Antibody variants against a Noviherbaspirillum KOW domain-containing protein

Target, a KOW domain-containing protein from Noviherbaspirillum: MSKIRVGDTVAFRRDVAGKCASGEVAKYRGVVTGIAGEWLFIEETGGKTKVMPIVQMTRVGPNGALLELV

Starting antibody Fv: VH: EVQLVQSGAEVKKPGSSVKVSCKASGGTFSKYAYSWVRQAPGQGLEWMGGIILIIDMTNYAQKFQGRVTITADESTSTAYMELSSLRSEDTAVYYCARPFGPGGAIGIWGQGTLVTVSS VL: NFMLTQPHSVSESPGKTVTISCTRSSGDIGDQYVYWYQQRPGSAPTTVIYRNNKRPSGVPDRFSGSIDSSSNSASLTISGLKTEDEADYYCQSQEDYKFILVFGGGTKLTVL

Predicted complex (target, then binder):
């Protein structure tokens, strides 16, 4: 399983995005600025911070591919 | 301008408790984590614990587990740290601190509160 | 659980450059951000570096931070040393996936 670290770019896992009617979930990207317990703090373009469950997120690789084990 | 203003110095007897307050001005109180860090005379900085308000998470350093309680009052924008069963070794300056932005560790420090424990 | 190890003291002349190291004992230094604090005698700490290498407003650009994955360490570099830089310096990081902050032991910087 890929380890999420501060500074990583993250997106929603494919199984999470596939259950949403909105295509915007599949396009979501942000940079991890903090990790505490089961939570990620994610900074978006424009500087806003969102808090997301780690289990819903995965790393985005250098070429834009999602780095999920499954 | 964001400031953390702590309550004044205290002198306590062994076995008693102390509760230090940390009032935040500026910004949204509930977006941030608040840490408590102490420094005994001539010693380094020691994290005691903290509270992350947006996810309602409180955690303590193992050394203080069972003696420290960290709380917050959103209506007054004030964080609190209570240390019980005081010993002479607990004589220190106690700092509160918060990050510059959500998700960070420490950016802004309070002025410190000296707690002296003596018989 | 890990420790952050700093030299106990460093010294250098005014106008020179000093580097203070902060070595993480286990895990990967890059898994969490490193912060640096300056504490002058009798004063509260102030943050001079956050998120590895960023300077708060008002901190001179002669202060810089870096991460070295090969030595599993962070460094605070102060160029153009001034006598007012004489202080204790602490690094700080966080345990992985936990809200537990870890401080280094501190480094006394003397400017001779």

Numbering is sequential along each chain. All structures and binding outcomes here are computed, not measured.

The site spans target strand residues, including T33, I35, W39, F41 and E43, and a loop from K3 to V6. Heavy-chain I54, I55 and M57 cover a hydrophobic patch of target A36, W39, F41 and V51. Light-chain Y33 and Y97 bridge loop and strand, while light-chain D28, D31 and D96 face the basic target K3 and R5. The starting design is the first running best.

Step 1. Against the target, the heavy-chain I52→L + light-chain D31→E variant is predicted to perform worse than the running best. Heavy-chain I52 grazes target A36 and F41, and light-chain D31 forms salt bridges with target K3 and R5. Both changes preserve chemistry and alter shape, but the variant cannot be placed reliably, so the cause stays open.

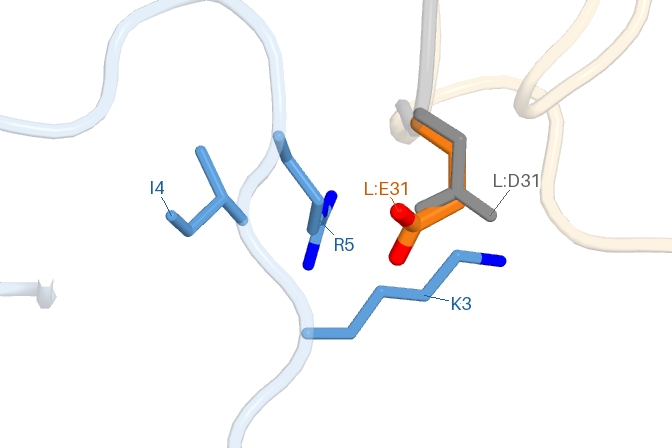
Light-chain D31→E overlaid on the earlier pose, with the old side chain gray, the new one orange and target K3, I4 and R5 blue. Only one of the repeated predictions is pictured each time, with dashes for its possible hydrogen bonds; the text goes by what most predictions agree on, which may be fewer bonds.

Step 2. For heavy-chain G103→S + G104→D, the model expects binding to rise. Where glycine only brushed the target, heavy-chain S103 hydrogen-bonds to target T33 and rests against T33 and F41. Heavy-chain I55 also reaches target F41, while position 104 has no steady contact before or after. This step cannot separate the changes, and both carry forward.

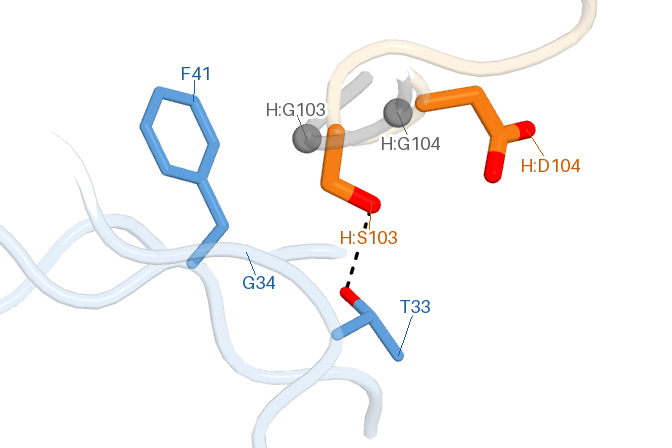
Heavy-chain G103→S + G104→D with target T33, G34 and F41.

Step 3. Predicted binding after light-chain Y33→P is much weaker. This CDR-L1 tyrosine lies against target V6 and T33. Proline removes the aromatic surface and constrains the backbone, either of which may explain why no dependable pose emerges.

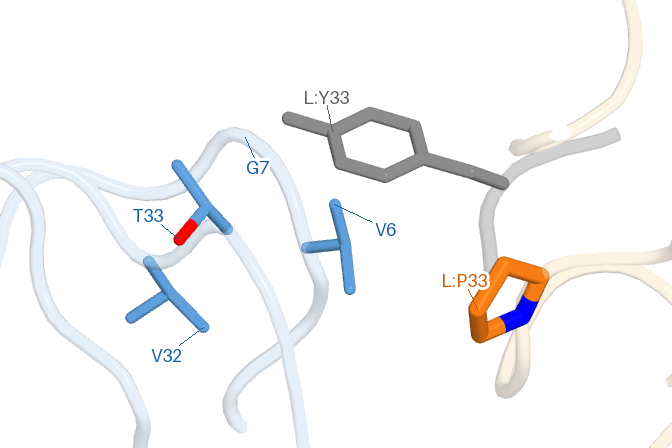
Light-chain Y33→P with target V6, G7, V32 and T33.

Step 4. With heavy-chain I52→Y + light-chain Y97→M, modelled binding suffers badly. Light-chain Y97, in CDR-L3, nestles among target K3, I35 and I54 and hydrogen-bonds to the backbone of target I4 and G37, the latter through its own backbone. The variant's placement is uncertain. Losing that ring or crowding heavy-chain position 52 could each be costly.

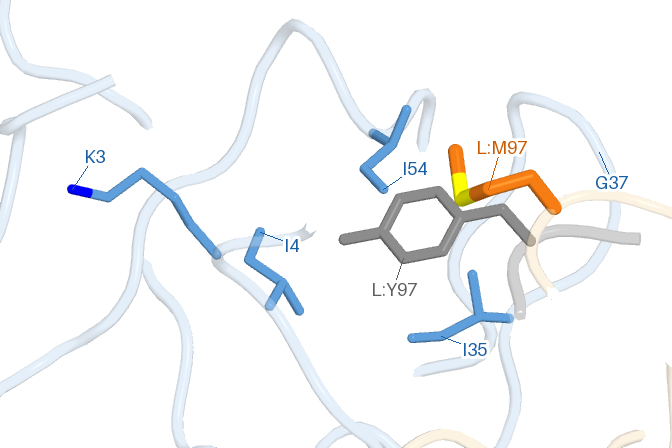
Light-chain Y97→M with target K3, I4, I35, G37 and I54.

Step 5. Incorporating heavy-chain I55→T + light-chain D96→G is expected to reduce affinity sharply. Heavy-chain I55 sits against target W39 and F41, and light-chain D96 pairs with target K3. The new contacts are unresolved, but threonine offers the aromatic rings less hydrophobic surface, and glycine cannot form the salt bridge.

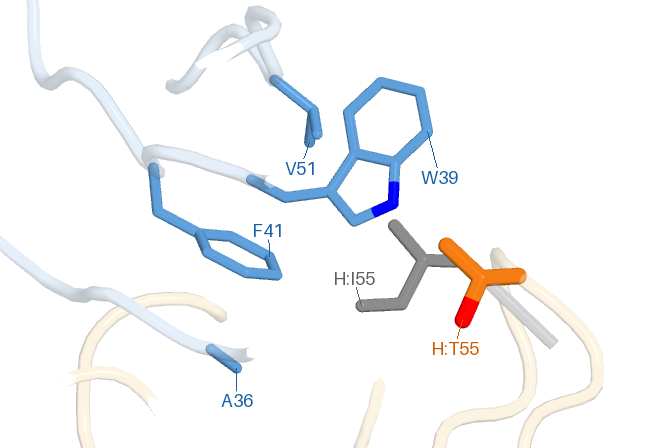
Heavy-chain I55→T overlaid on the earlier pose, with target A36, W39, F41 and V51.

Step 6. Heavy-chain S103→R + light-chain Y33→T makes predicted binding far weaker. Both original residues touch target T33, and the variant finds no convincing pose. Arginine may be too bulky there, or threonine too small to replace the ring.

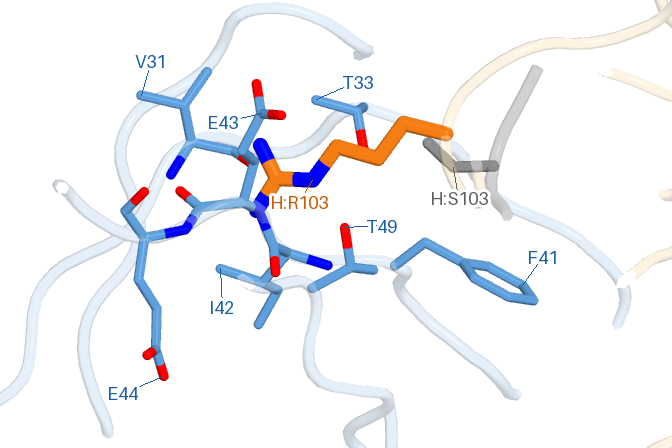
Heavy-chain S103→R overlaid on the earlier pose, with target V31, T33, F41, I42, E43, E44 and T49.

Step 7. The heavy-chain P102→S + light-chain Y97→F variant is predicted to perform far worse than the running best. Heavy-chain P102 leans on target T49 and may stiffen CDR-H3. Phenylalanine keeps the light-chain ring but lacks the hydroxyl that probably bonds to the target I4 backbone. The pose is uncertain, and neither change can be blamed alone.

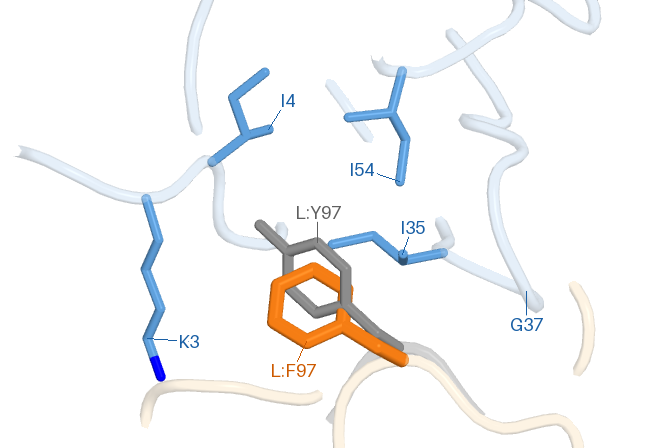
Light-chain Y97→F with target K3, I4, I35, G37 and I54.

Step 8. For heavy-chain I54→V, the model expects binding to hold. Both side chains meet target F41 and V51, so a smaller branched hydrophobe seems sufficient at this CDR-H2 position. The running best keeps isoleucine.

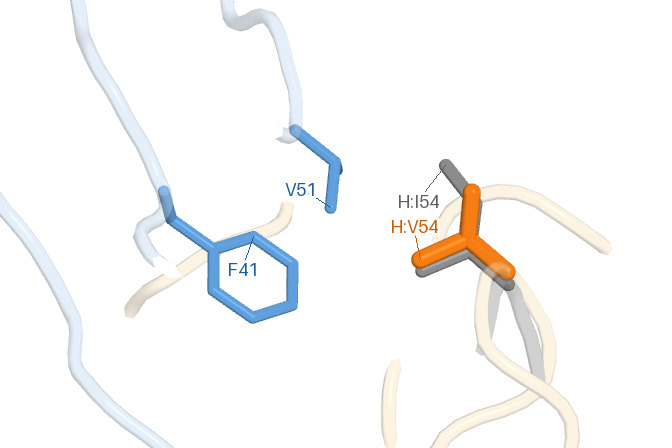
Heavy-chain I54→V with target F41 and V51.

Step 9. Computed binding after heavy-chain S103→H + light-chain F99→M is weaker. Histidine may fit poorly where serine meets target T33 and F41, while light-chain F99 only skims target A36. With paired changes and no trustworthy pose, that reading is tentative.

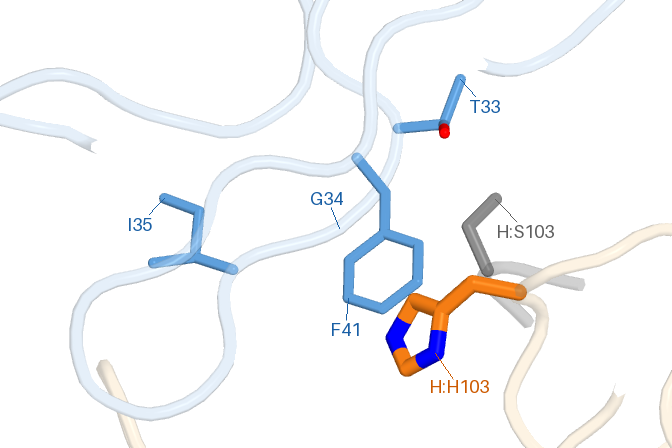
Heavy-chain S103→H with target T33, G34, I35 and F41.

Step 10. With light-chain R51→I, predicted binding suffers heavily. This CDR-L2 arginine lies along target T33 and forms a salt bridge with target E43. Isoleucine has neither its reach nor its charge, a plausible reason the variant cannot be positioned with confidence.

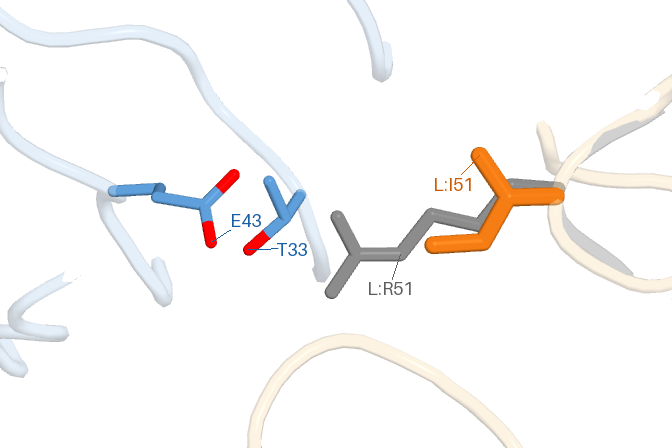
Light-chain R51→I overlaid on the earlier pose, with target T33 and E43.

Step 11. Incorporating heavy-chain S103→G is expected to boost affinity. The serine's hydrogen bond to target T33 goes, as does the packing of heavy-chain I55 against target F41 and of light-chain D31 against target R5. Light-chain Y33 gains a hydrogen bond to the target G7 backbone, perhaps because glycine lets the interface settle differently. This new running best differs from the start only by heavy-chain G104→D, so that change is favorable by itself, although no direct contact explains why.

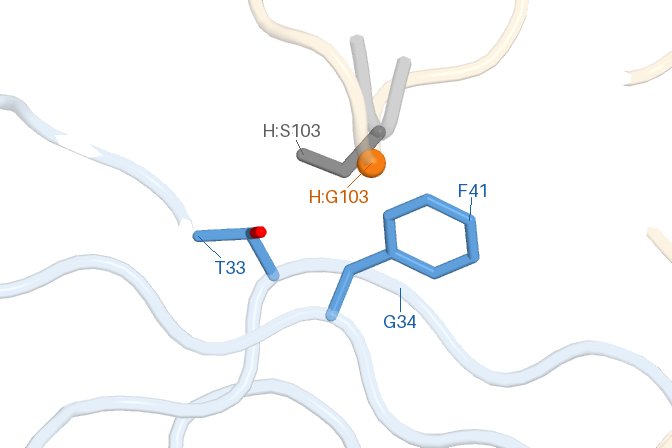
Heavy-chain S103→G with target T33, G34 and F41.

Step 12. Light-chain R51→H makes modelled binding much weaker, and no clear pose results. Histidine is shorter than arginine and mostly neutral, so, like isoleucine, it probably cannot sustain the salt bridge to target E43.

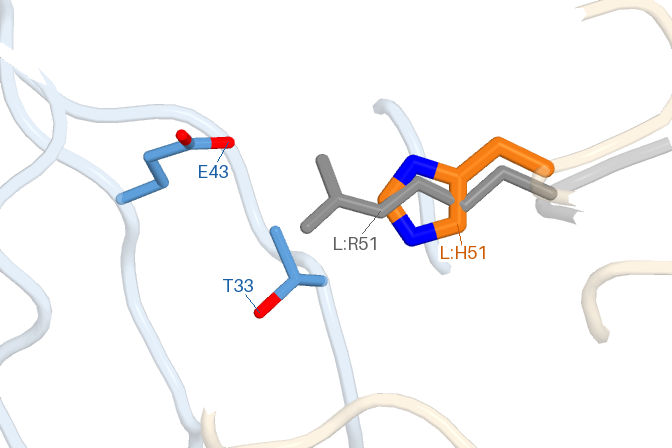
Light-chain R51→H with target T33 and E43.

Step 13. The heavy-chain P99→G + light-chain D31→S variant is predicted to perform better than the running best. Light-chain position 31 gives up its salt bridges to target K3 and R5 and now just brushes target R5, V6 and I35. Heavy-chain position 99 has no steady contact either way. Elsewhere, heavy-chain I55 regains target F41 and light-chain Y33 adds a hydrogen bond to the target V32 backbone. The loops may be settling more closely through either change, and both carry forward.

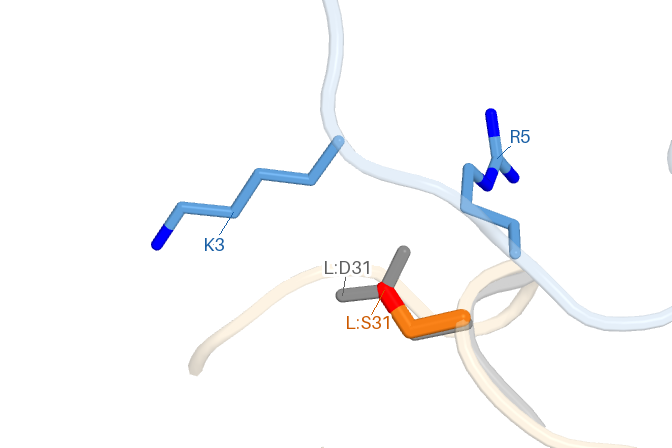
Light-chain D31→S with target K3 and R5.

Step 14. For light-chain Y33→T + F99→V, the model expects binding to fall steeply. Threonine keeps target V6 but loses target T33 and the backbone bonds to G7 and V32. Valine sits more firmly against target A36 than phenylalanine did. Heavy-chain I52 leaves target F41, and light-chain G30 and Q32 lose hydrogen bonds to target R5 and I35, respectively, suggesting a wider disturbance.

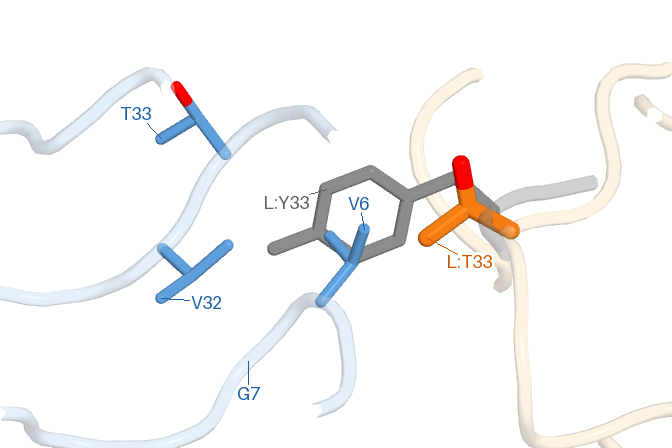
Light-chain Y33→T with target V6, G7, V32 and T33.

Step 15. Predicted binding after light-chain G30→M + Q94→M is weaker. Light-chain position 30 trades a backbone hydrogen bond to target R5 for packing, and position 94 trades its bond to the target I35 backbone for a faint touch. Nonpolar contact appears a poor substitute for these polar links.

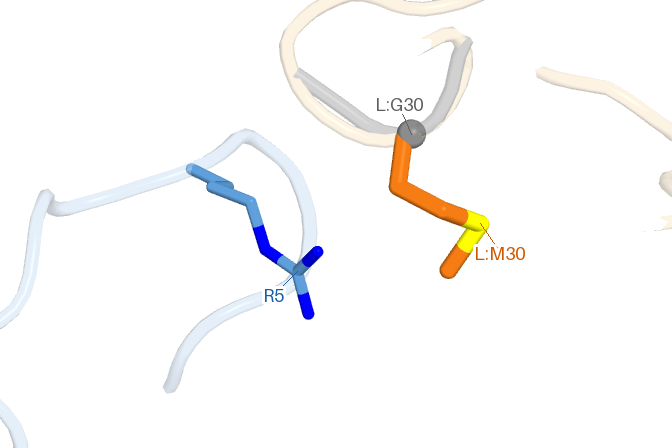
Light-chain G30→M with target R5.

Step 16. With heavy-chain A33→Q, computed binding is essentially unaffected. This CDR-H1 alanine has no steady contact. Glutamine just reaches target F41 while heavy-chain I55 loses it, possibly an even trade. Alanine stays.

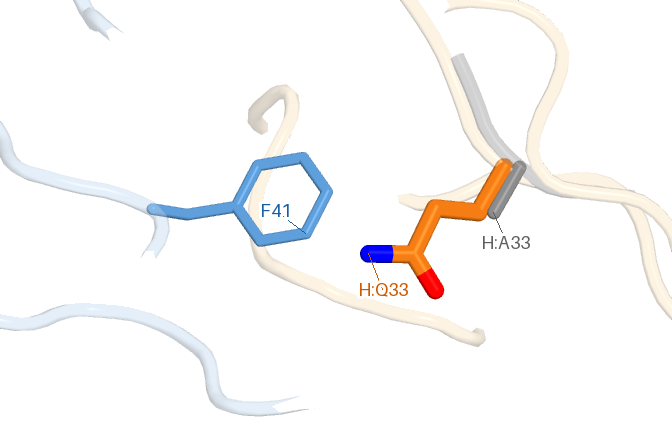
Heavy-chain A33→Q with target F41.

Step 17. Incorporating heavy-chain T58→I is not expected to alter affinity appreciably. Neither residue engages the target steadily from this CDR-H2 position, which likely explains the tolerance. Threonine stays.

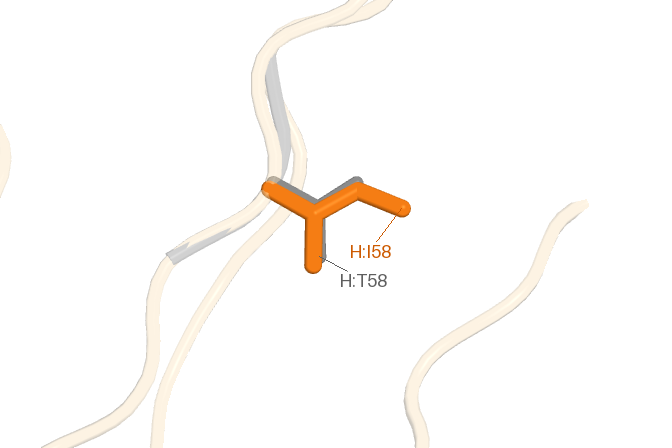
Heavy-chain T58→I, with no target residue close enough to draw.

Step 18. Heavy-chain G101→S makes predicted binding little different. This CDR-H3 position has no lasting target contact as either residue and seems to have room for a small side chain. The change is not kept.

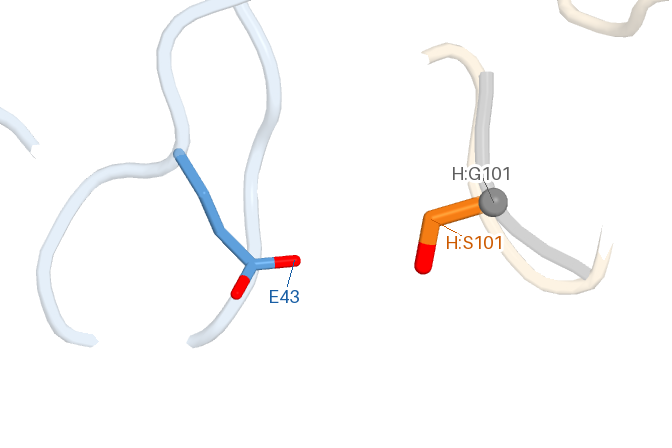
Heavy-chain G101→S with target E43.

The overall best comes from step 13 and carries heavy-chain P99→G + G104→D and light-chain D31→S. It is predicted to bind far better than the start, with moderate confidence in the modelled interface.

Its sequence: VH: EVQLVQSGAEVKKPGSSVKVSCKASGGTFSKYAYSWVRQAPGQGLEWMGGIILIIDMTNYAQKFQGRVTITADESTSTAYMELSSLRSEDTAVYYCARGFGPGDAIGIWGQGTLVTVSS VL: NFMLTQPHSVSESPGKTVTISCTRSSGDIGSQYVYWYQQRPGSAPTTVIYRNNKRPSGVPDRFSGSIDSSSNSASLTISGLKTEDEADYYCQSQEDYKFILVFGGGTKLTVL

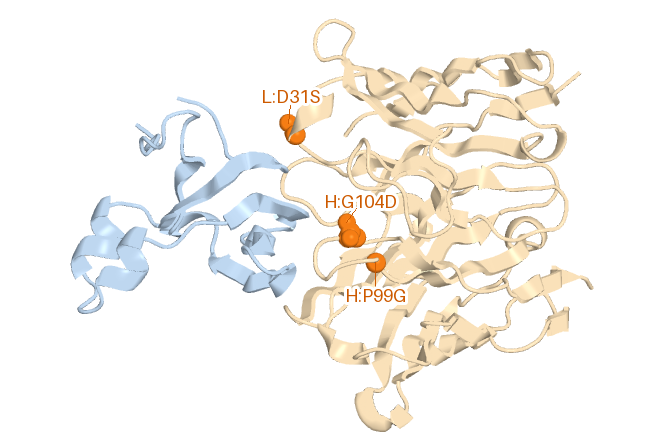
The whole final complex, target pale blue and binder pale orange, with side chains that differ from the start as orange spheres.

The predictions favor a light chain with tyrosines at 33 and 97, which combine packing with hydrogen bonds to the target backbone, and arginine at 51 opposite target E43. Single changes support light-chain Y33 and R51, whereas the case for Y97, and for hydrogen bonds from G30 and Q94, rests on paired changes. Light-chain D28 keeps a salt bridge to target R5, but position 31 can be small and neutral, at least alongside heavy-chain G99.

On the heavy chain, they favor hydrophobic residues at 52, 54, 55 and 57 over target A36, W39, F41 and V51, with valine tolerated at 54. The preferred CDR-H3 has glycines at 99 and 103, proline at 102 and aspartate at 104. They argue against removing the light-chain tyrosines or shortening and neutralizing light-chain R51 and, less certainly, against bulk at heavy-chain 103 or exchanging hydrogen bonds for nonpolar contact.